The binder covered an exposed stretch of β-sheet on a Calx-beta domain-containing protein from Halobacteria: a strand near the end of the target chain, together with the loops beside it.

Target sequence: MATASFTTADATRNSAVDVTSDELSAHSLDVASSVYINSTGPLVNVTNRLGQDVTITVALRSDSQHIGDLVVDGTVVGNATSFTLTKGATRTVDIEIPDDSSLSDETVYFSVDASAPGLEVTAPDRRASVNE

Starting 74-residue minibinder: DILIINIRDISYGMKTRVKAKAELVESISFVKSGNSHTLIVKFKDGSELVIIMPVPKDDASKIELTIEEVPENN

Co-folded model of the target and the binder:
């Protein structure tokens, strides 16, 4: 059950919040529910549905940096990466996790930020379970 | 004006903030789709931002959504 609250400052209250039950066919930010030890696989898929280029930053939270490294287009990029997505483009950020069974049952935490003229999106504490 | 949208799932501990120039925004929608809560920001040029907030099915989820419109400082 969801509860919503509204706060306005110096402006007419925005009441455009609408809760409907429907299938959504497209997502700007799609986070994997699970990632796997001893593999490289998808962590997050980002699609630019904006009418302009967007700069995306994906970063592992400091207490998750021991779990693995981010991978973009087959290149290991470490704890964080930034890239620009043109209109309509999609990019997958993978995570490479070593063959270390002690990482099973951990949760990898990361943030996704998006920036474009007139728009800033901050999405901390995205997460995926680490499985065998 | 700047629209500041904060959405937070208290039970799952996940949040998203969107700051957008108000003149670019056509509408803001929050919808439940399966086991997810989705924030949709539609822009006047026909583009959109779609953010999914996954929610565990077996817990009551408490979502806080705040929308503020504040003046731009020039």
């Amino acid at each position: 059950m969801a509860t919503a609250s509204f706060t306005t400052a110096d402006a007419t209250r925005n009441s455009a919040v609408d809760v409907t039950s429907d299938e959504l066919s497209a997502h700007s930010l799609d986070v994997a529910s699970s990632v796997y030890i001893n593999s490289t696989g998808p962590l997050v898929n980002v699609t630019n549905r904006l009418g302009q280029d967007v700069t995306i930053t994906v970063a592992l939270r400091s207490d998750s940096q021991h779990i693995g490294d981010l991978v973009v287009d087959g290149t290991v990029v470490g704890n964080a990466t930034s890239f620009t997505l043109t209109k309509g483009a999609t990019r997958t950020v993978d995570i490479e996790i070593p063959d270390d069974s002690s990482l099973s049952d951990e949760t990898v935490y990361f943030s996704v930020d998006a920036s474009a003229p007139g728009l800033e999106v901050t999405a901390p504490d995205r997460r995926a379970s680490v499985n065998e | 004006d700047i629209l500041i949208i904060n959405i937070r799932d208290i039970s799952y501990g996940m949040k998203t903030r969107v700051k957008a120039k108000a003149e670019l925004v056509e509408s803001i929608s929050f919808v439940k789709s399966g086991n997810s809560h989705t924030l949709i920001v539609k822009f006047k040029d026909g583009s959109e931002l779609v953010i999914i907030m996954p929610v565990p099915k077996d817990d009551a989820s408490k979502i806080e959504l705040t929308i503020e419109e504040v003046p731009e400082n020039n």

All structures and binding effects here were predicted by a model, so experiments might show something different.

At the start, binder residues 12 to 21, mostly its second strand, ran along target Gly118 to Arg127, held by backbone hydrogen bonds and side-chain packing. The binder's fifth strand lay against target His27 to Leu29 and Arg49 to Gly51. Each trial was compared with the parent sequence, meaning the best design up to that point.

Trial 1, I63M with E68N, left predicted binding about the same. Neither binder position had held a steady target contact. Afterwards Met63 grazed target Thr8 and Asn68 rested on target Thr3, while the pose shifted and binder Lys15 came off target Pro124. The substitutions were not kept.

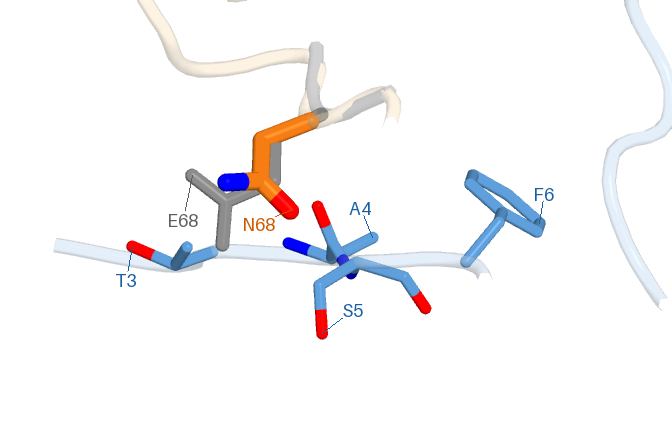
E68N near target Thr3 to Phe6, with the old side chain in gray, the new one in orange and target residues in blue. Only one of the repeated predictions is pictured each time, with dashes for its possible hydrogen bonds; a bond that most other predictions lack is treated as absent in the text.

Trial 2 combined I28V, K42Y and E48D for a predicted gain. Binder Glu48 had packed against target Arg49 and shared a backbone hydrogen bond with it, whereas Asp48 formed a salt bridge. The shorter acid may have placed its charge better, although its effect was not isolated. Binder Val28 and Tyr42 made no lasting target contact, and binder Ile40 lost its packing on target Leu24. This became the parent sequence.

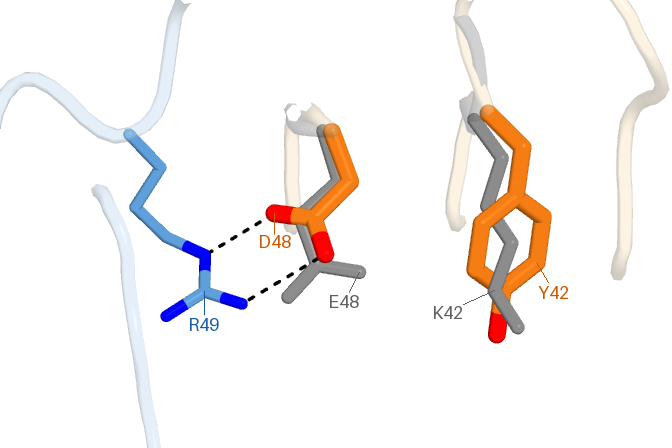
E48D and K42Y, shown with target Arg49.

In trial 3, L24Q and K32M made no appreciable difference to the prediction. Binder Leu24 had rested against target Gly118, which Gln24 only brushed, while Met32 picked up faint contact with target Ser15 and Val17 in a shifted pose. The parent sequence stood.

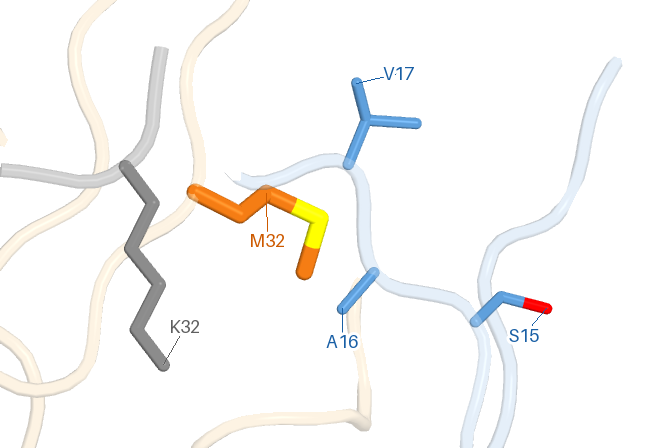
K32M beside target Ser15, Ala16 and Val17.

I63L and E68L, in trial 4, were also neutral in the prediction. The pose moved, but neither position engaged the target consistently before or after, so the leucines apparently found nothing there to bury against. Both were dropped.

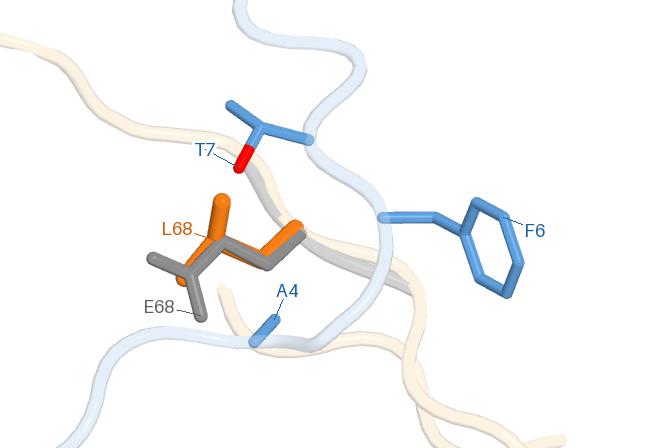
E68L with target Ala4, Phe6 and Thr7.

Trial 5 introduced L3K and E26N, with essentially no predicted change. Binder position 3 stayed out of the interface, and position 26 gave up only a marginal contact with target Arg13 as the pose shifted. Neither was carried forward.

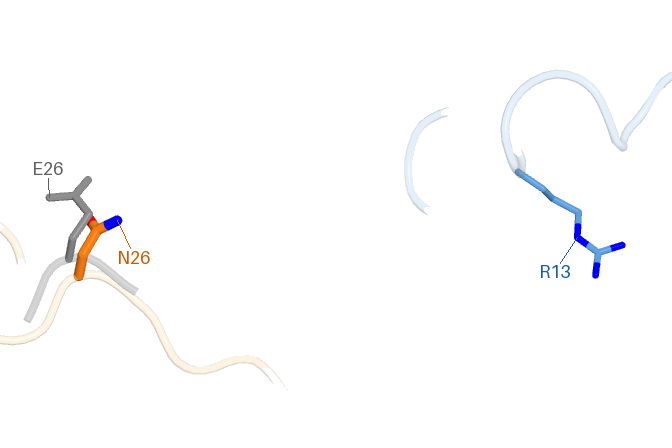
E26N and target Arg13.

Trial 6 paired K15T with S61D and produced a predicted gain. Binder Thr15 kept the backbone hydrogen bond to target Arg126 but lacked the lysine's packing on target Pro124, and position 61 remained unengaged in the shifted pose. These contacts did not explain the gain. Threonine's preference for β-strands may have helped, but the two substitutions were never separated. Both entered the parent sequence.

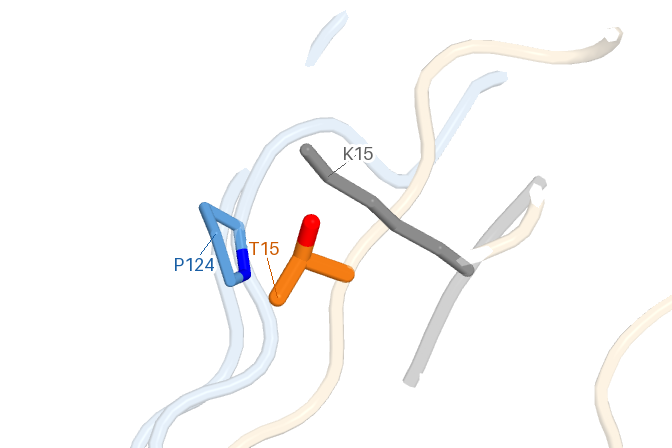
K15T next to target Pro124.

With Y12Q and V18F, trial 7 showed a large predicted loss. Binder Gln12 retained the backbone hydrogen bond to target Arg127 without the tyrosine's packing. Phe18 still met target Val121, as the valine had, but the binder took a different pose. Removing one ring, crowding the paired strands with another, or both could have been responsible.

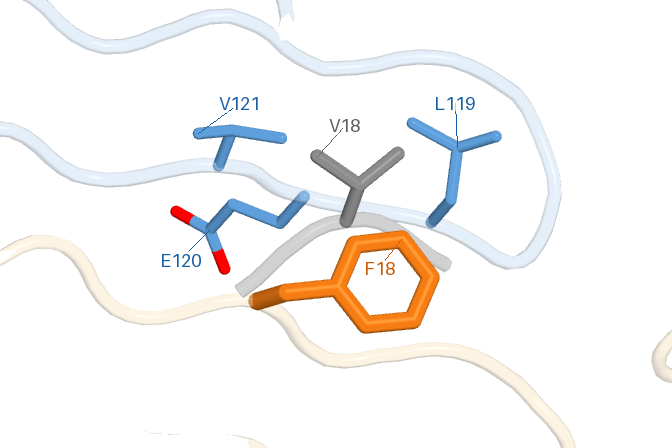
V18F opposite target Leu119, Glu120 and Val121.

Trial 8 made V18H, I40F and V50N, and the predicted loss was large. In the parent sequence, binder Val18 had packed against target Val121, and Val50 against target His27 and Arg49 while hydrogen bonding to Ser28. Binder Ile40 had no stable contact. The variant could not be placed reliably, so its contacts were unknown, but making two interface valines polar was a plausible cause.

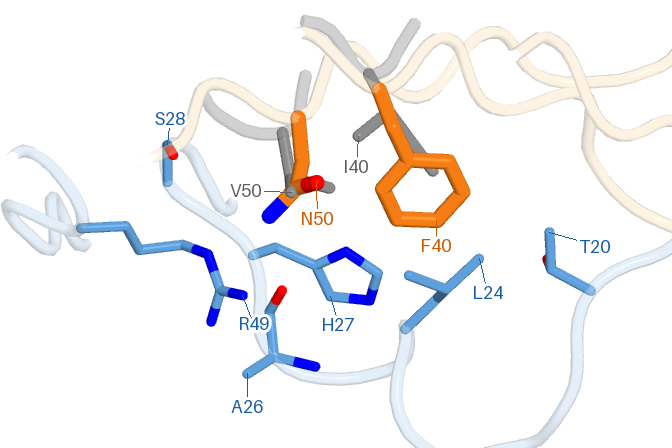
V50N and I40F with target Leu24, His27, Ser28 and Arg49.

M14S, A20E and K32L together brought a large predicted loss in trial 9. Binder Met14 had lain against target Arg126, while Ala20 had skimmed target Gly118 and Leu119, and Lys32 target Phe6. Again no trustworthy pose emerged. Serine may have been too short to replace methionine's packing, or glutamate may have fitted poorly at the alanine site.

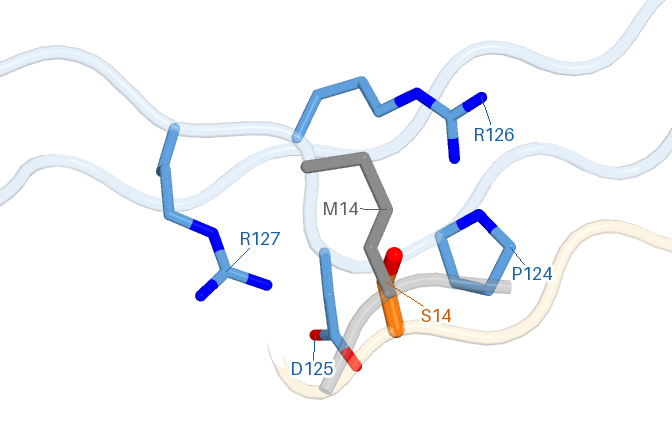
M14S alongside target Pro124 to Arg127.

Trial 10, Y12V with Y42I, gave a predicted loss. Binder Val12 still touched target Arg127, but the pose shifted, and the backbone hydrogen bonds from binder residues 12 and 13 to that arginine disappeared. Binder Val50 also left target His27. Since position 42 had no steady contact either way, the missing Tyr12 ring seemed the likelier cause.

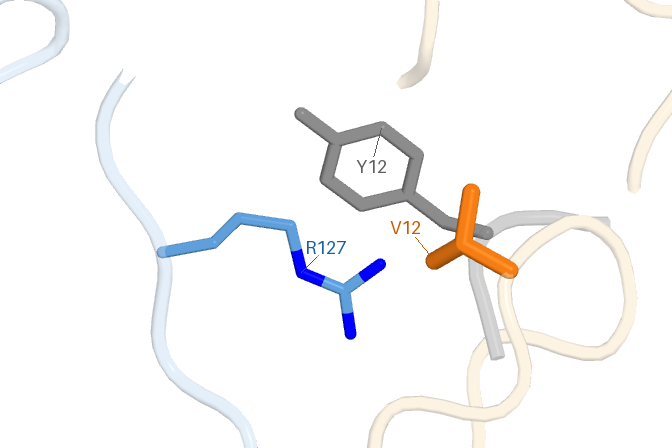
Y12V by target Arg127.

In trial 11, A20K and L65V led to a large predicted loss. Binder Val65 packed against target Phe6 as the leucine had, and Lys20, like the alanine, made only glancing contact around target Gly118. The pose nevertheless changed, which these contacts did not account for. Taken with trial 9, the result suggested that position 20 poorly tolerated long, charged side chains. The parent sequence was still that of trial 6.

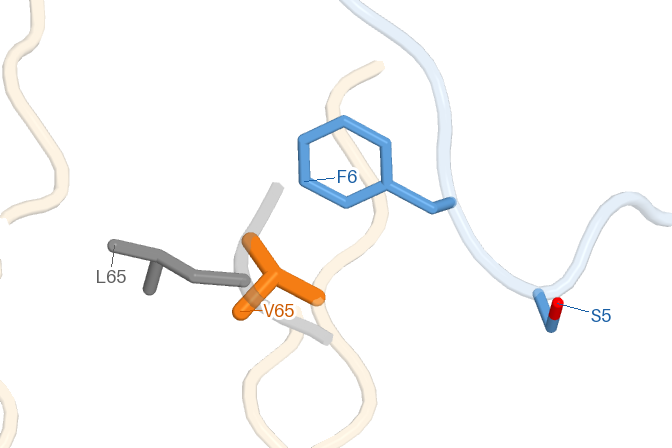
L65V near target Ser5 and Phe6.

Trial 12 tested R17L and I63V, which yielded a predicted gain. Binder Leu17 kept the arginine's backbone pairing with target Thr122, and position 63 stayed off the target as the pose shifted. The contacts offered no explanation, though either substitution might have suited the binder's own fold. This became the new parent sequence.

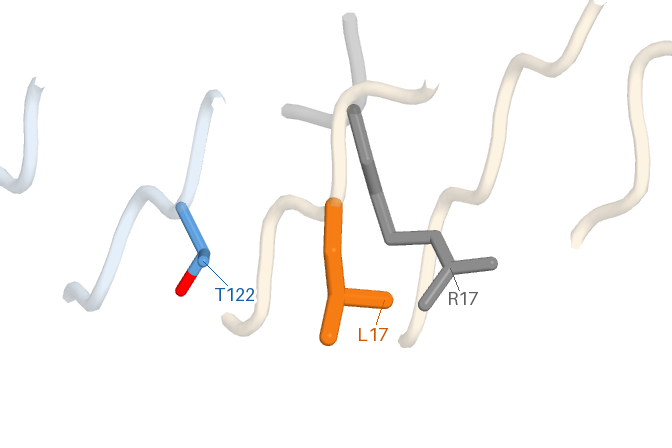
R17L across from target Thr122.

For M14E, S33D and E72A, trial 13 returned a large predicted loss. Binder Glu14 still lay on target Arg126, but Asp33 lost the serine's hydrogen bond to target Asp18, perhaps through charge repulsion, and only brushed target Asn14. Position 72 stayed uninvolved. Two further contacts broke: the hydrogen bond from binder Gly13 to target Arg127, and the packing of binder Val50 on target His27.

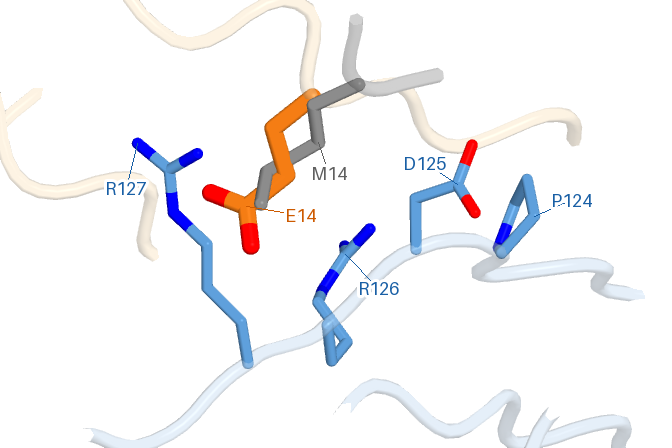
M14E with target Pro124, Asp125, Arg126 and Arg127.

Trial 14 put M14E with K62A and also ended in a large predicted loss. Binder Glu14 added a salt bridge to its packing on target Arg126, yet the pose shifted and the same Gly13 and Val50 contacts vanished. Position 62 had no regular target contact in either form, which pointed toward M14E. An attractive charge pair apparently did not make up for disturbance elsewhere.

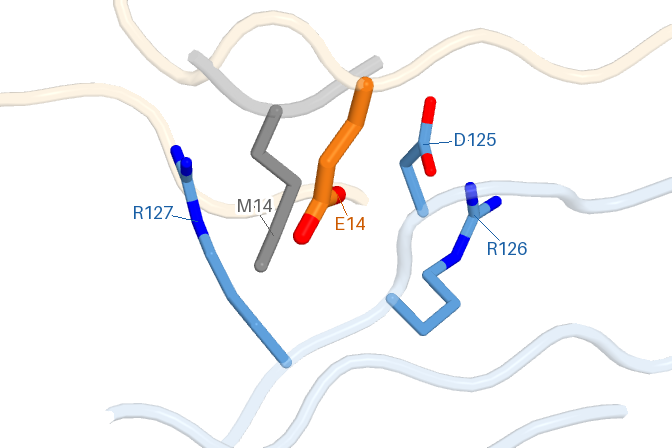
M14E beside target Asp125 to Arg127.

V18I, K19R and I52E resulted in a predicted loss in trial 15. Binder Ile18 kept the packing on target Val121, and Arg19 the backbone pairing with target Glu120. Glu52 stayed against target His27 and added a hydrogen bond to it. However, the pose shifted and binder Gly13 lost its bond to target Arg127. No single substitution could be blamed.

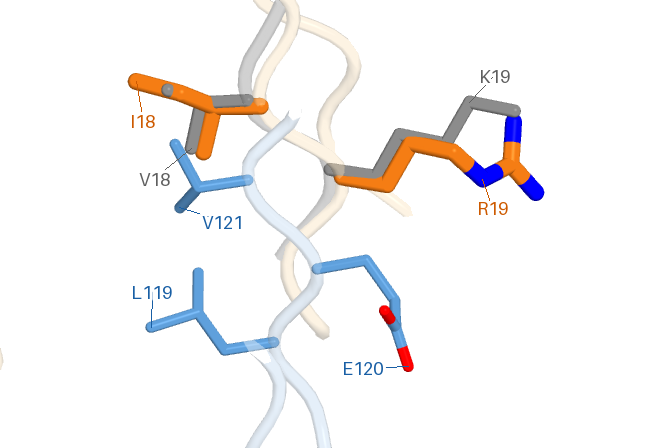
V18I and K19R along target Leu119 to Val121.

Trial 16 combined Y12D with K19R, for a predicted loss. Binder Asp12 traded the tyrosine's packing and backbone hydrogen bond for a salt bridge with target Arg127, while Arg19 stayed paired with target Glu120. In the shifted pose, binder Gly13 lost its bond to target Arg127 and binder Val50 its packing on target His27. Charge pairing seemed a poor replacement for the ring, although K19R may have contributed.

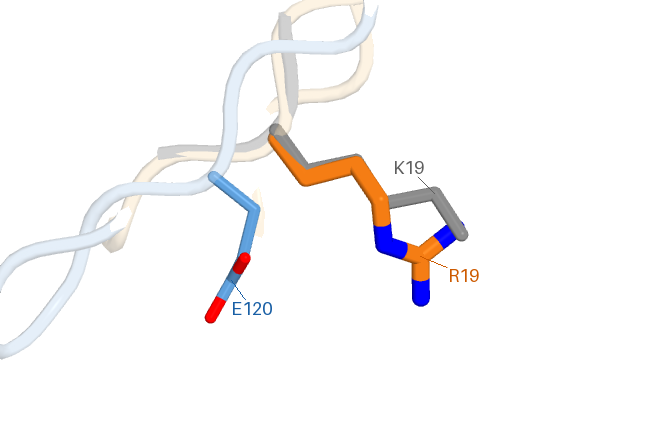
K19R and target Glu120.

In trial 17, M14E plus I52E caused a large predicted loss. The pose shifted, and binder Glu14 left target Arg126, scarcely reaching Pro124. Binder Glu52 packed and hydrogen bonded with target His27 but sat near target Asp30, where like charges probably repelled. The bond from binder Gly13 to target Arg127 was lost again.

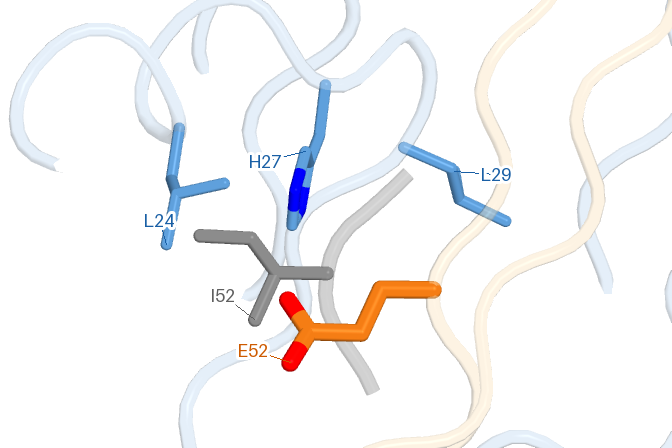
I52E among target Leu24, His27 and Leu29.

The best design overall came from trial 12. It carried K15T, R17L, I28V, K42Y, E48D, S61D and I63V, and showed a large predicted gain over the start, with a confidently modelled interface.

Final sequence: DILIINIRDISYGMTTLVKAKAELVESVSFVKSGNSHTLIVYFKDGSDLVIIMPVPKDDADKVELTIEEVPENN

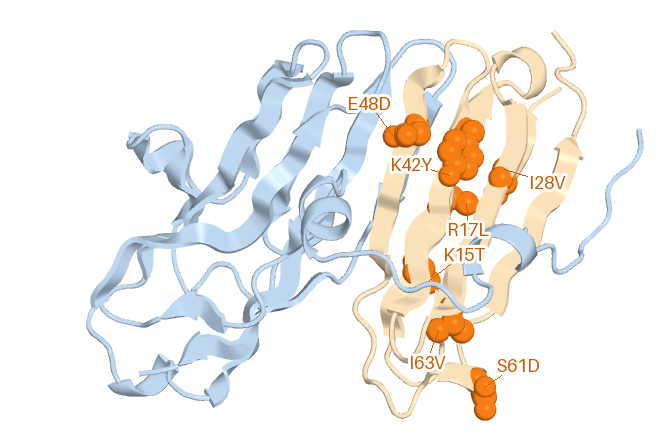
The whole final complex, with the target in pale blue, the binder in pale orange and side chains that differ from the start as orange spheres.

Against this target, the predictions favored a binder strand paired through its backbone with target Gly118, Glu120 and Thr122, and continuing to Arg126 and Arg127. On the binder, they preferred aromatic Tyr12 and nonpolar Met14 against those arginines, compact Val18 against target Val121, and small Ala20. Thr15 and Leu17 bound through their backbones, and each accompanied a predicted gain. At the neighboring patch, the favored design set hydrophobic Phe43 on target Leu50 and Leu119, Val50 and Ile52 on target His27, and the short acid Asp48 on target Arg49.

Because substitutions always came in groups, these preferences remained inferences. The predictions disfavored designs with bulkier or polar side chains at binder position 18, long charged ones at 20, or acids at 12, 14 and 52, even when those acids made new salt bridges or hydrogen bonds. They favored keeping the existing packing intact, along with the backbone bond from binder Gly13 to target Arg127.